# Changing a nanobody against a TetR-type protein

The target was an HTH TetR-type domain-containing protein from the Terrabacteria group, and the binder was a 115-residue nanobody (VHH).

Target sequence: MVRAKITDIERESSAEKVEQILQGAMQEFLAHGFAGTSMDRVAATAGVSKATVYSHFTDKEGLFKALIERLARKKFHSIFGNEPLEGEPSQVLRQVGSKALEQMREDQEHCAFMRVLIGESARFPELAKVCVRAMMKPVFETMSKYLASHPELKIADPEAVARIIVGSLVHFHITQDVLHGKDIISMEGDRILDTMIDLIMKSAR

Starting nanobody: QVQLQESGGGLVQAGGSLRLSCAASGSDVSKNTMTWYRQAPGKQREWVATMFRTGSPYYASSVEGRFTLSRDNAKNTVYLQMNSLKPEDTAVYYCNLFKNIDLYWGQGTQVTVSS

Predicted structure:
Amino acid sequence: MVRAKITDIERESSAEKVEQILQGAMQEFLAHGFAGTSMDRVAATAGVSKATVYSHFTDKEGLFKALIERLARKKFHSIFGNEPLEGEPSQVLRQVGSKALEQMREDQEHCAFMRVLIGESARFPELAKVCVRAMMKPVFETMSKYLASHPELKIADPEAVARIIVGSLVHFHITQDVLHGKDIISMEGDRILDTMIDLIMKSAR
Amino acid sequence: QVQLQESGGGLVQAGGSLRLSCAASGSDVSKNTMTWYRQAPGKQREWVATMFRTGSPYYASSVEGRFTLSRDNAKNTVYLQMNSLKPEDTAVYYCNLFKNIDLYWGQGTQVTVSS
Repeated sequence: MVRAKITDIERESSAEKVEQILQGAMQEFLAHGFAGTSMDRVAATAGVSKATVYSHFTDKEGLFKALIERLARKKFHSIFGNEPLEGEPSQVLRQVGSKALEQMREDQEHCAFMRVLIGESARFPELAKVCVRAMMKPVFETMSKYLASHPELKIADPEAVARIIVGSLVHFHITQDVLHGKDIISMEGDRILDTMIDLIMKSAR
Repeated sequence: QVQLQESGGGLVQAGGSLRLSCAASGSDVSKNTMTWYRQAPGKQREWVATMFRTGSPYYASSVEGRFTLSRDNAKNTVYLQMNSLKPEDTAVYYCNLFKNIDLYWGQGTQVTVSS
């Protein structure tokens, strides 16, 4: 009993340290970008020793990878939940698309993180690839599988259509929120979402 | 503020017809997607039909060929013409308007189809 309690406390304390480090790292990455962040400043911001940071993460590439993977899990669950996609395609696409647009519009940390990611991608392509694997690939696979399960839609290439759906909403978000375009090319998210769904439904005849 | 008022429900014999109306205020039916749902006692709310802002209508398979959506922009109203009604069409019918990624609901109108 005592040995098991000590082991559980050590595991909980280690998980708390990881979370402290990731929160501090997020602050540093958002403020200074990848190139301008150091492990020393992450340790200071997180309130832990440098030794503690290095005991969990080899370098800032590994730390940034962990941030991306954590963010990706949270976003995926926020949009898709734990439930299989079920129901009539026009209703499912609206529900998922509305959740995606809401999350992208309201999450300022996400906007800031995407700016860092895109701005650093040419110098650090392996970090950008982590985003593709952890964030984008599961979304495309989930949408593609759903579309393929609905032959009444008459979609010859569900993977490509999934890319078009996601790409339209992401580009809308980039234009309106990330690039501050709302006041220049004003459009409400329901308009682009419903138009896209109507196009998909029309192509089914 | 967006408000929806359904009307036109009632009691009808199987094979009969009803026309439901959804009058909107606070937003134009021509600029928003309008959807009909129905809910029978003890069942989950079920999608019936959608009219996109382009005027394109889509129907659940259970009602296709029997129900027809239309709208009158001057009256700011969407209609659901229900023909060849069956006892399984018995439900409260709700109108819904989608605007700014929010859903606005009416209070519903009862449709009862007797055998």

The site was a mostly helical, highly charged surface. One stretch of the target supplied Ser90, Gln91, Arg94, Ser98 and Glu102. Another supplied the acidic Asp190, Asp194 and Asp198, with nonpolar Ile197 and Met201 alongside.

All structures and binding effects described here were computed, not measured. Each design was compared with the parent, meaning the best design up to that point. Numbering runs sequentially along each chain and follows no antibody scheme.

## Phe52 to Asn, Asn96 to Glu, Phe98 to Gln and Ile101 to Arg

Carrying these four changes, the binder was predicted to bind less well than the parent, and it had no reliable pose. In the parent, CDR2's Phe52 lay against target Asp194, Ile197 and Asp198. In CDR3, Asn96 grazed target Arg94, Phe98 packed around Arg94 and Asp194, and Ile101 sat beside target Leu101. Making so much nonpolar surface polar probably hurt, though no single change could be blamed.

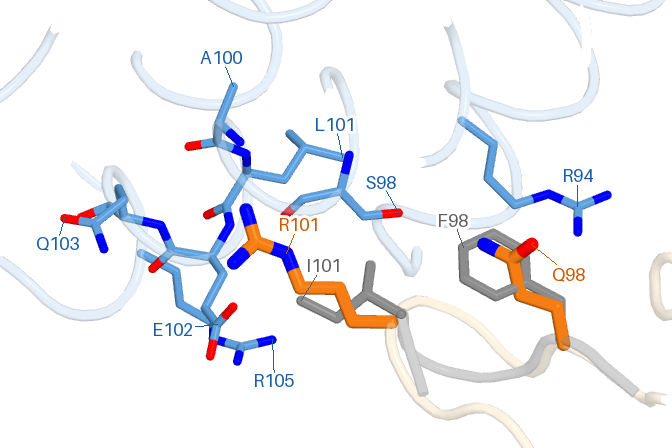
Ile101 to Arg and Phe98 to Gln, laid onto the parent's pose near target Arg94, Leu101 and Arg105, with old side chains gray, new ones orange and target residues blue. The close-ups each come from a single predicted structure, whose polar contacts are dashed; a bond that most other predictions lack is treated as absent in the text.

## Asn100 to Phe

Asn100 to Phe was likely detrimental to binding relative to the parent. The CDR3 asparagine had rested on target Glu188 and hydrogen-bonded through its backbone to target Asp190. The new design could not be placed with confidence, perhaps because a bulky ring suited this acidic spot poorly.

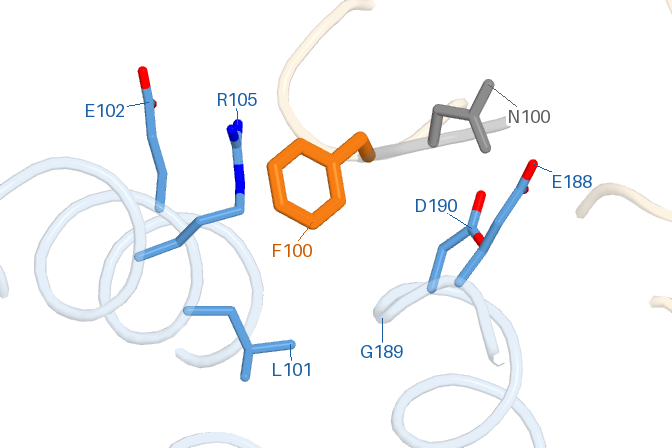
Asn100 to Phe near target Glu188 and Asp190.

## Ile101 to Met

The binder with Ile101 to Met was a much stronger predicted hit than the parent. Isoleucine had packed against target Leu101, Glu102, Arg105 and Asp190. Methionine kept Leu101 and Asp190, exchanged the others for Ser98 and Gly189, and added a backbone hydrogen bond to Asp190. Its flexible, unbranched chain may have let the loop settle closer.

Elsewhere, binder Arg53 gained a hydrogen bond to the backbone of target Arg191, while binder Ser56 lost its bond to target Asp198. This design became the parent.

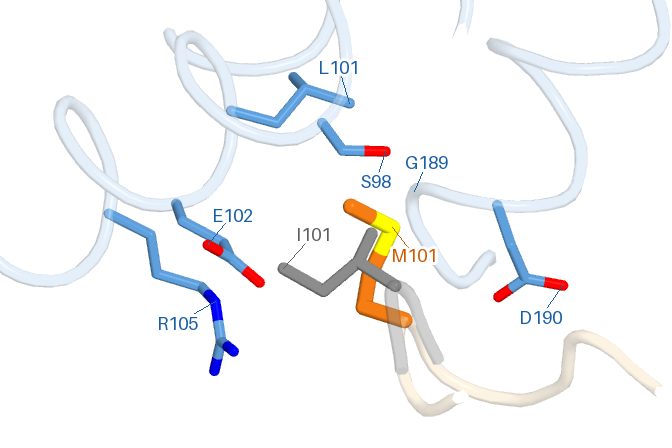
Ile101 to Met among target Ser98, Leu101, Gly189 and Asp190.

## Asn100 to Gly

The bottom line on Asn100 to Gly was poorer predicted binding. Glycine kept the backbone hydrogen bond to target Asp190 but gave up the packing on target Glu188. Binder Arg53 and Tyr58 also lost their bonds to the target backbone, suggesting that the effect spread beyond CDR3.

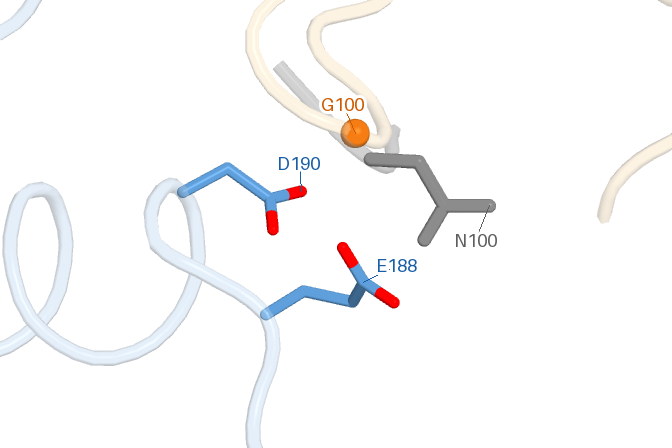
Asn100 to Gly beside target Glu188 and Asp190.

## Thr33 to Asp, Thr50 to Val, Ser56 to Arg and Pro57 to Gly

With these changes in CDR1 and CDR2, the binder was greatly impaired in modelled binding. Asp33 traded threonine's hydrogen bond with target Asp194 for a salt bridge to target Arg94. Arg56, replacing a loosely engaged serine, paired with target Asp198 but came close to the like charge of Lys202. Position 50 made only faint contact before and after, and Gly57 lost proline's backbone bond to target Arg205. The pose shifted, and the new salt bridges evidently did not cover the losses.

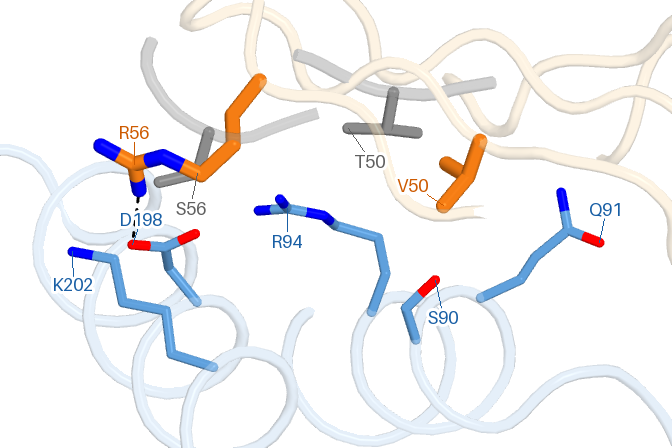
Ser56 to Arg and Thr50 to Val with target Ser90, Gln91, Asp198 and Lys202.

## Phe98 to Tyr

Phe98 to Tyr was expected to be strongly detrimental to binding. The phenylalanine ring had packed against target Arg94, Asp190 and Asp194, and the tyrosine design gave no dependable pose. The added hydroxyl may have been hard to accommodate with the loop in this arrangement.

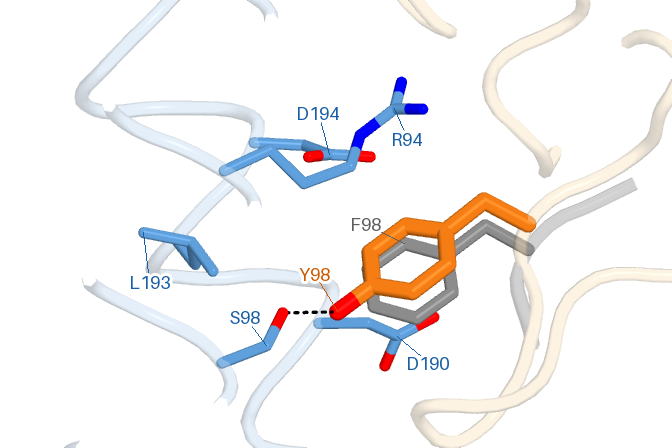
Phe98 to Tyr among target Arg94, Asp190 and Asp194.

## Thr35 to Trp

The binder with Thr35 to Trp was a far weaker predicted hit than the parent. The small CDR1 threonine had only brushed target Arg94. With tryptophan the placement became uncertain, possibly because the parent's pose left too little room for it.

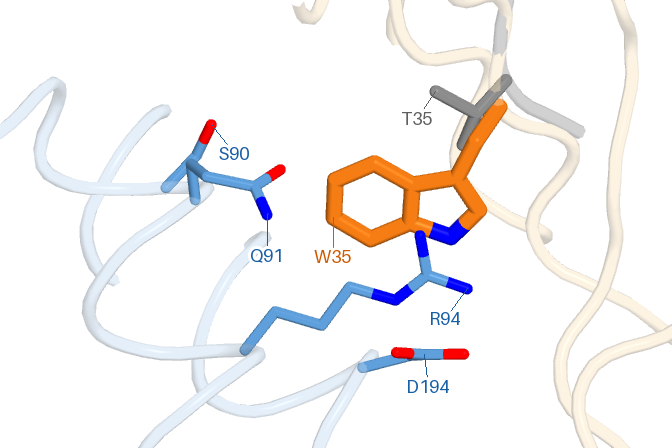
Thr35 to Trp near target Ser90, Gln91 and Arg94.

## Met101 to Leu

For Met101 to Leu, the computed verdict was improved binding. Leucine kept the packing on target Ser98, Leu101 and Asp190 and reached Glu102, while giving up Gly189 and the backbone bond to Asp190. It may have filled the same space at a lower cost in flexibility.

Binder Arg53 exchanged its backbone bond to target Arg191 for a salt bridge with Asp194, and binder Tyr58 packed on target Lys202. The gain came even though binder Asp102 now lay near the like-charged target Glu102. This design became the parent.

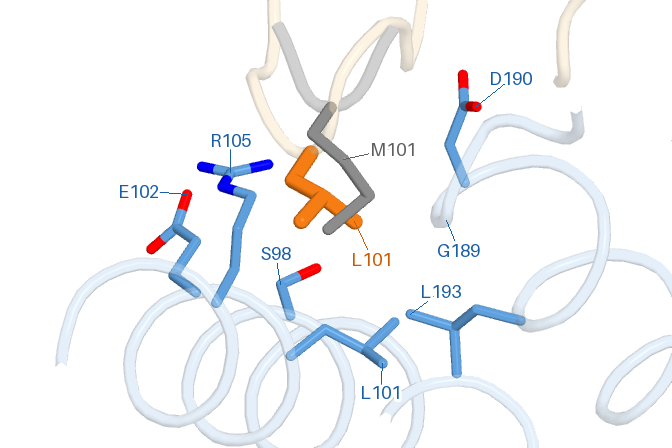
Met101 to Leu against target Ser98, Leu101, Glu102 and Asp190.

## Thr35 to Trp on the Leu101 parent

Carrying Thr35 to Trp, this binder was predicted to bind far less well than the parent. Threonine had just skimmed target Gln91, whereas tryptophan packed on target Ser90 and Arg94. However, binder Trp47 and Thr50 lost their contacts with Gln91, and binder Phe98 came off Arg94. The large ring seemed to gain its place at its neighbours' expense.

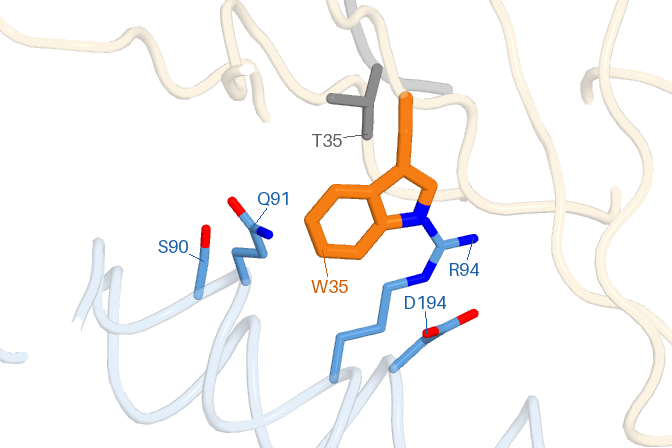
Thr35 to Trp with target Ser90, Gln91, Arg94 and Asp194.

## Phe98 to Tyr on the Leu101 parent

Phe98 to Tyr was likely unfavorable for binding relative to this parent. Tyrosine kept the packing on target Arg94, Asp190 and Asp194 and hydrogen-bonded to Ser98, but lost touch with Leu193. The new polar bond may not have repaid that nonpolar contact.

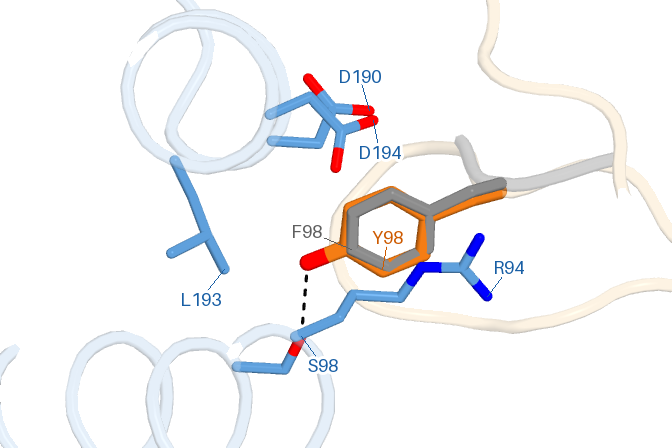
Phe98 to Tyr near target Arg94, Ser98 and Leu193.

## Phe98 to Glu

The binder with Phe98 to Glu was a much weaker modelled hit than the parent. Glutamate formed a salt bridge with target Arg94 but lost all the ring's packing, and binder Tyr37 let go of target Gln91. Charge pairing appeared a poor substitute for aromatic surface, especially with target Asp190 and Asp194 nearby.

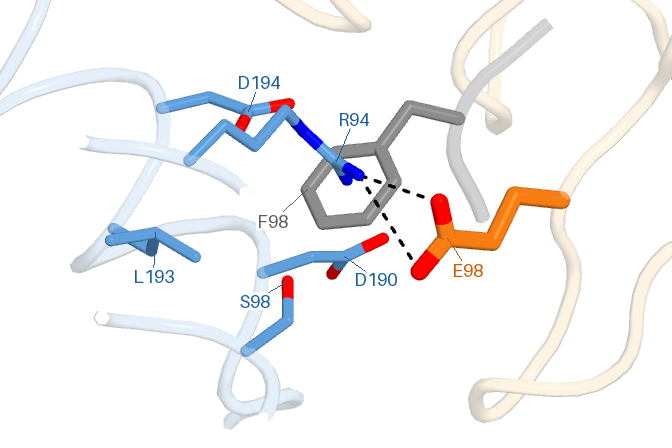
Phe98 to Glu beside target Arg94, Asp190 and Asp194.

## Asn100 to Gly on the Leu101 parent

Asn100 to Gly came down to poorer predicted binding. Both residues made the same backbone hydrogen bond to target Asp190, so the local contacts did not explain the result. Farther away, binder Arg53 lost its salt bridge to target Asp194, and binder Tyr58 came off target Lys202.

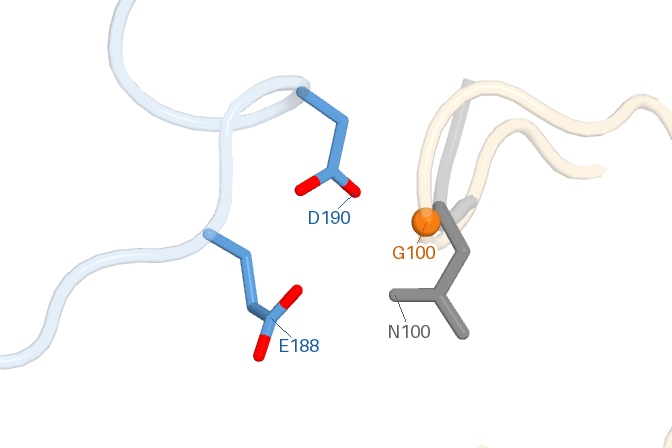
Asn100 to Gly with target Glu188 and Asp190.

## Phe98 to Met, Leu101 to Val, Asp102 to Asn and Leu103 to Gly

With these four CDR3 changes, the binder was severely impaired in predicted binding and had no trustworthy pose. Asn102 removed a likely repulsion from target Glu102. The other changes shrank the side chain facing target Leu101 and took both the Phe98 ring and Leu103 away from target Arg94. The combined loss of packing was a plausible cause.

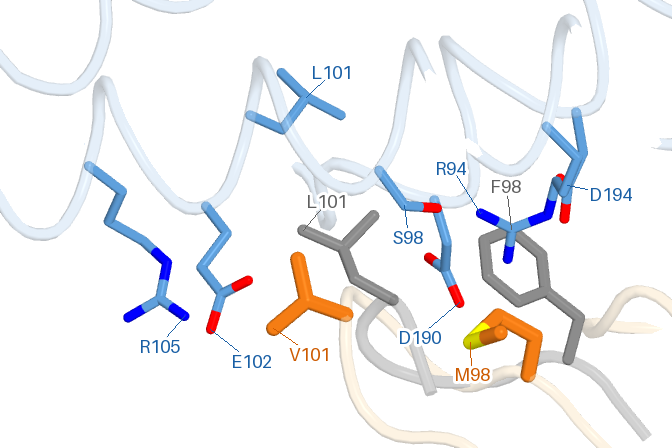
Leu101 to Val and Phe98 to Met near target Arg94, Leu101 and Glu102.

## Phe52 to His

Phe52 to His was expected to be very harmful to binding. Histidine stayed on target Asp194 and Asp198 but touched Thr195 in place of Ile197. Binder Thr54 and Tyr58 lost their hydrogen bonds to Asp198, and binder Thr50 lost its bond to target Gln91. Phenylalanine's nonpolar contact with Ile197 may have held CDR2 in position for those bonds.

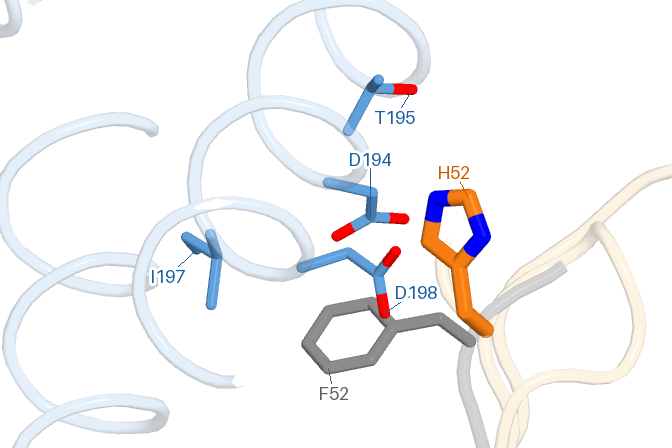
Phe52 to His with target Asp194, Thr195, Ile197 and Asp198.

## Leu103 to Gln

The binder with Leu103 to Gln was a far weaker computed hit than the parent. The CDR3 leucine had packed on target Arg94, while glutamine made no lasting contact. Binder Tyr37, Arg53 and Tyr58 also lost interactions, so leucine may have braced the wider interface.

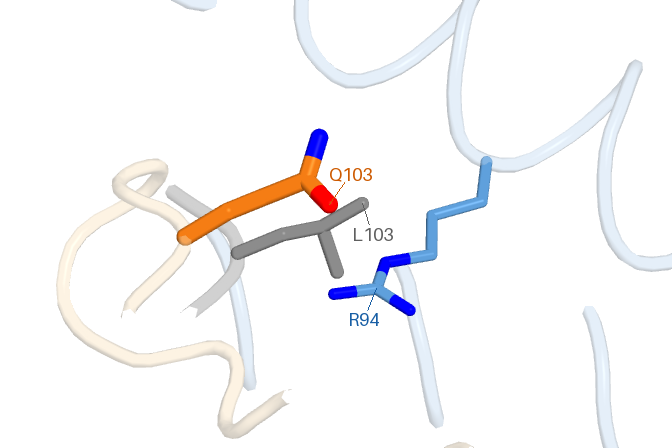
Leu103 to Gln near target Arg94.

## Thr35 to Trp, Phe98 to Tyr, Asn100 to Gly and Leu101 to Val

The bottom line on these four changes was improved predicted binding, in a shifted pose. Trp35 replaced a glancing contact with packing on target Ser90, Gln91 and Arg94, plus a hydrogen bond to Ser90. Tyr98 left target Asp190, Leu193 and Asp194 to lie along Gln91, Arg94 and Gln95. The Gly100 backbone now bonded to target Arg94 and Ser98 as well as Asp190. Val101 kept target Ser98 and Glu102 but left Leu101 and Asp190.

In CDR2, Thr50 switched its hydrogen bond from target Gln91 to Ser90, and Phe52 moved from target Asp194 toward Met201. Trp35, Tyr98 and Gly100 had each been unfavorable alone, and Val101 had not been tried by itself, so the credit belonged to the combination. The smaller loop residues perhaps allowed a pose with room for the larger rings. This design became the parent.

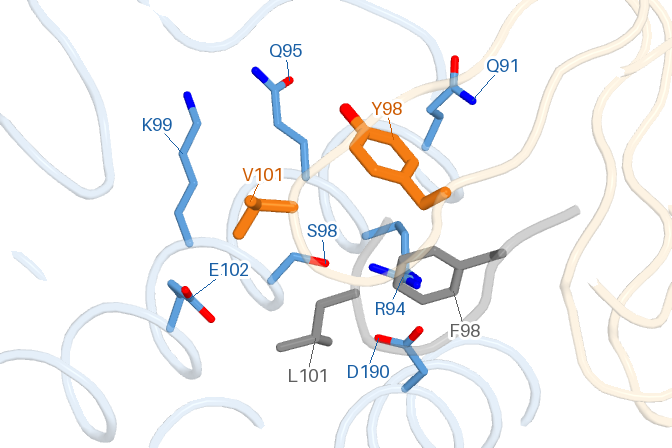
Phe98 to Tyr and Leu101 to Val along target Gln91, Arg94, Gln95, Ser98 and Glu102.

## Phe52 to Tyr

Carrying Phe52 to Tyr, the binder was predicted to bind much less well than the parent. Tyrosine kept target Ser90, Asp198 and Met201 but, like histidine, lost Ile197. Binder Thr33 and Thr50 also lost their hydrogen bonds to target Asp194 and Ser90, respectively. This spot appeared to prefer a wholly nonpolar ring.

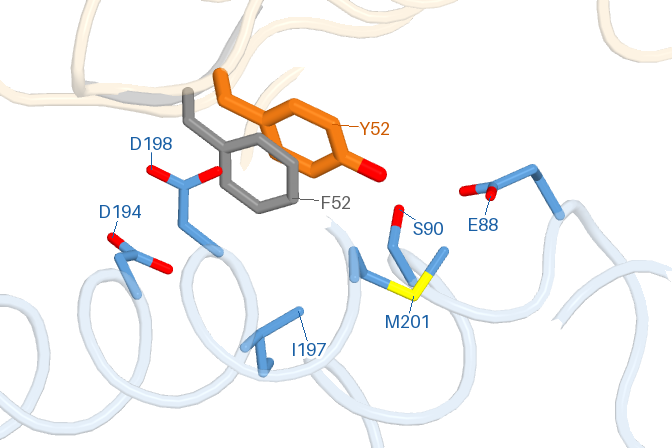
Phe52 to Tyr among target Ser90, Ile197, Asp198 and Met201.

## Thr50 to Phe

Thr50 to Phe was likely very detrimental to binding. Phenylalanine packed on target Glu88 and Ser90 but could not make threonine's hydrogen bond to Ser90. Binder Thr33 and Arg53 both lost contact with target Asp194, suggesting that the added bulk disturbed the fit.

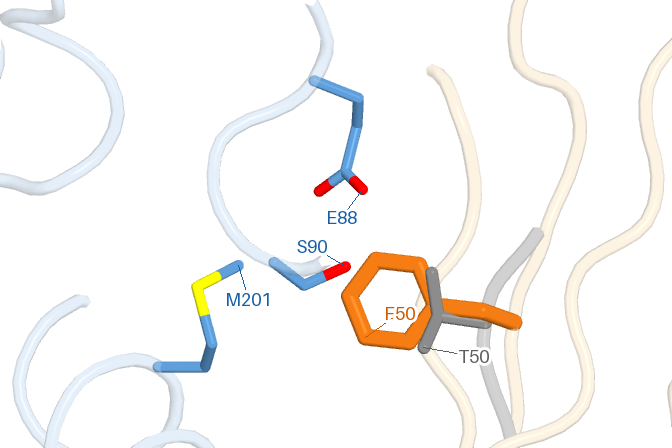
Thr50 to Phe near target Glu88, Ser90 and Met201.

## What the predictions favor

The best design carried Trp35, Tyr98, Gly100 and Val101. It had a confidently modelled interface and was predicted to bind far better than the starting nanobody.

Final nanobody: QVQLQESGGGLVQAGGSLRLSCAASGSDVSKNTMWWYRQAPGKQREWVATMFRTGSPYYASSVEGRFTLSRDNAKNTVYLQMNSLKPEDTAVYYCNLYKGVDLYWGQGTQVTVSS

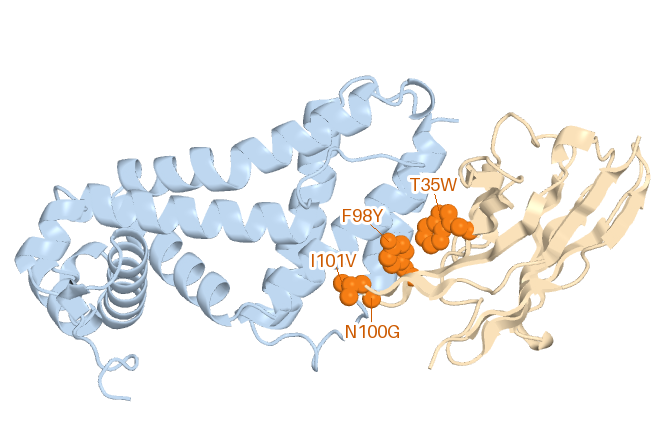
The final complex, with the target pale blue, the binder pale orange and side chains that differ from the start as orange spheres.

The predictions favored aromatic packing on this charged surface, supported by small hydrogen-bonding residues. Binder position 52 did best as phenylalanine against target Ile197, and position 98 as an aromatic ring along target Arg94. In the final pose, binder Thr33, Thr50 and Thr54 bonded to target Asp194, Ser90 and Asp198, respectively, while binder Tyr37 and Asn96 bonded to target Gln91. Position 101 suited a nonpolar side chain near target Ser98, with leucine best among the single changes. Trp35, Tyr98 and Gly100 were favored only as a set with Val101.

The predictions argued against polar rings at binder position 52, phenylalanine at 50 or 100, glutamine in place of Leu103, and trading the ring at 98 for a salt bridge. New contacts at a changed position were a poor guide unless the rest of the interface was also taken into account.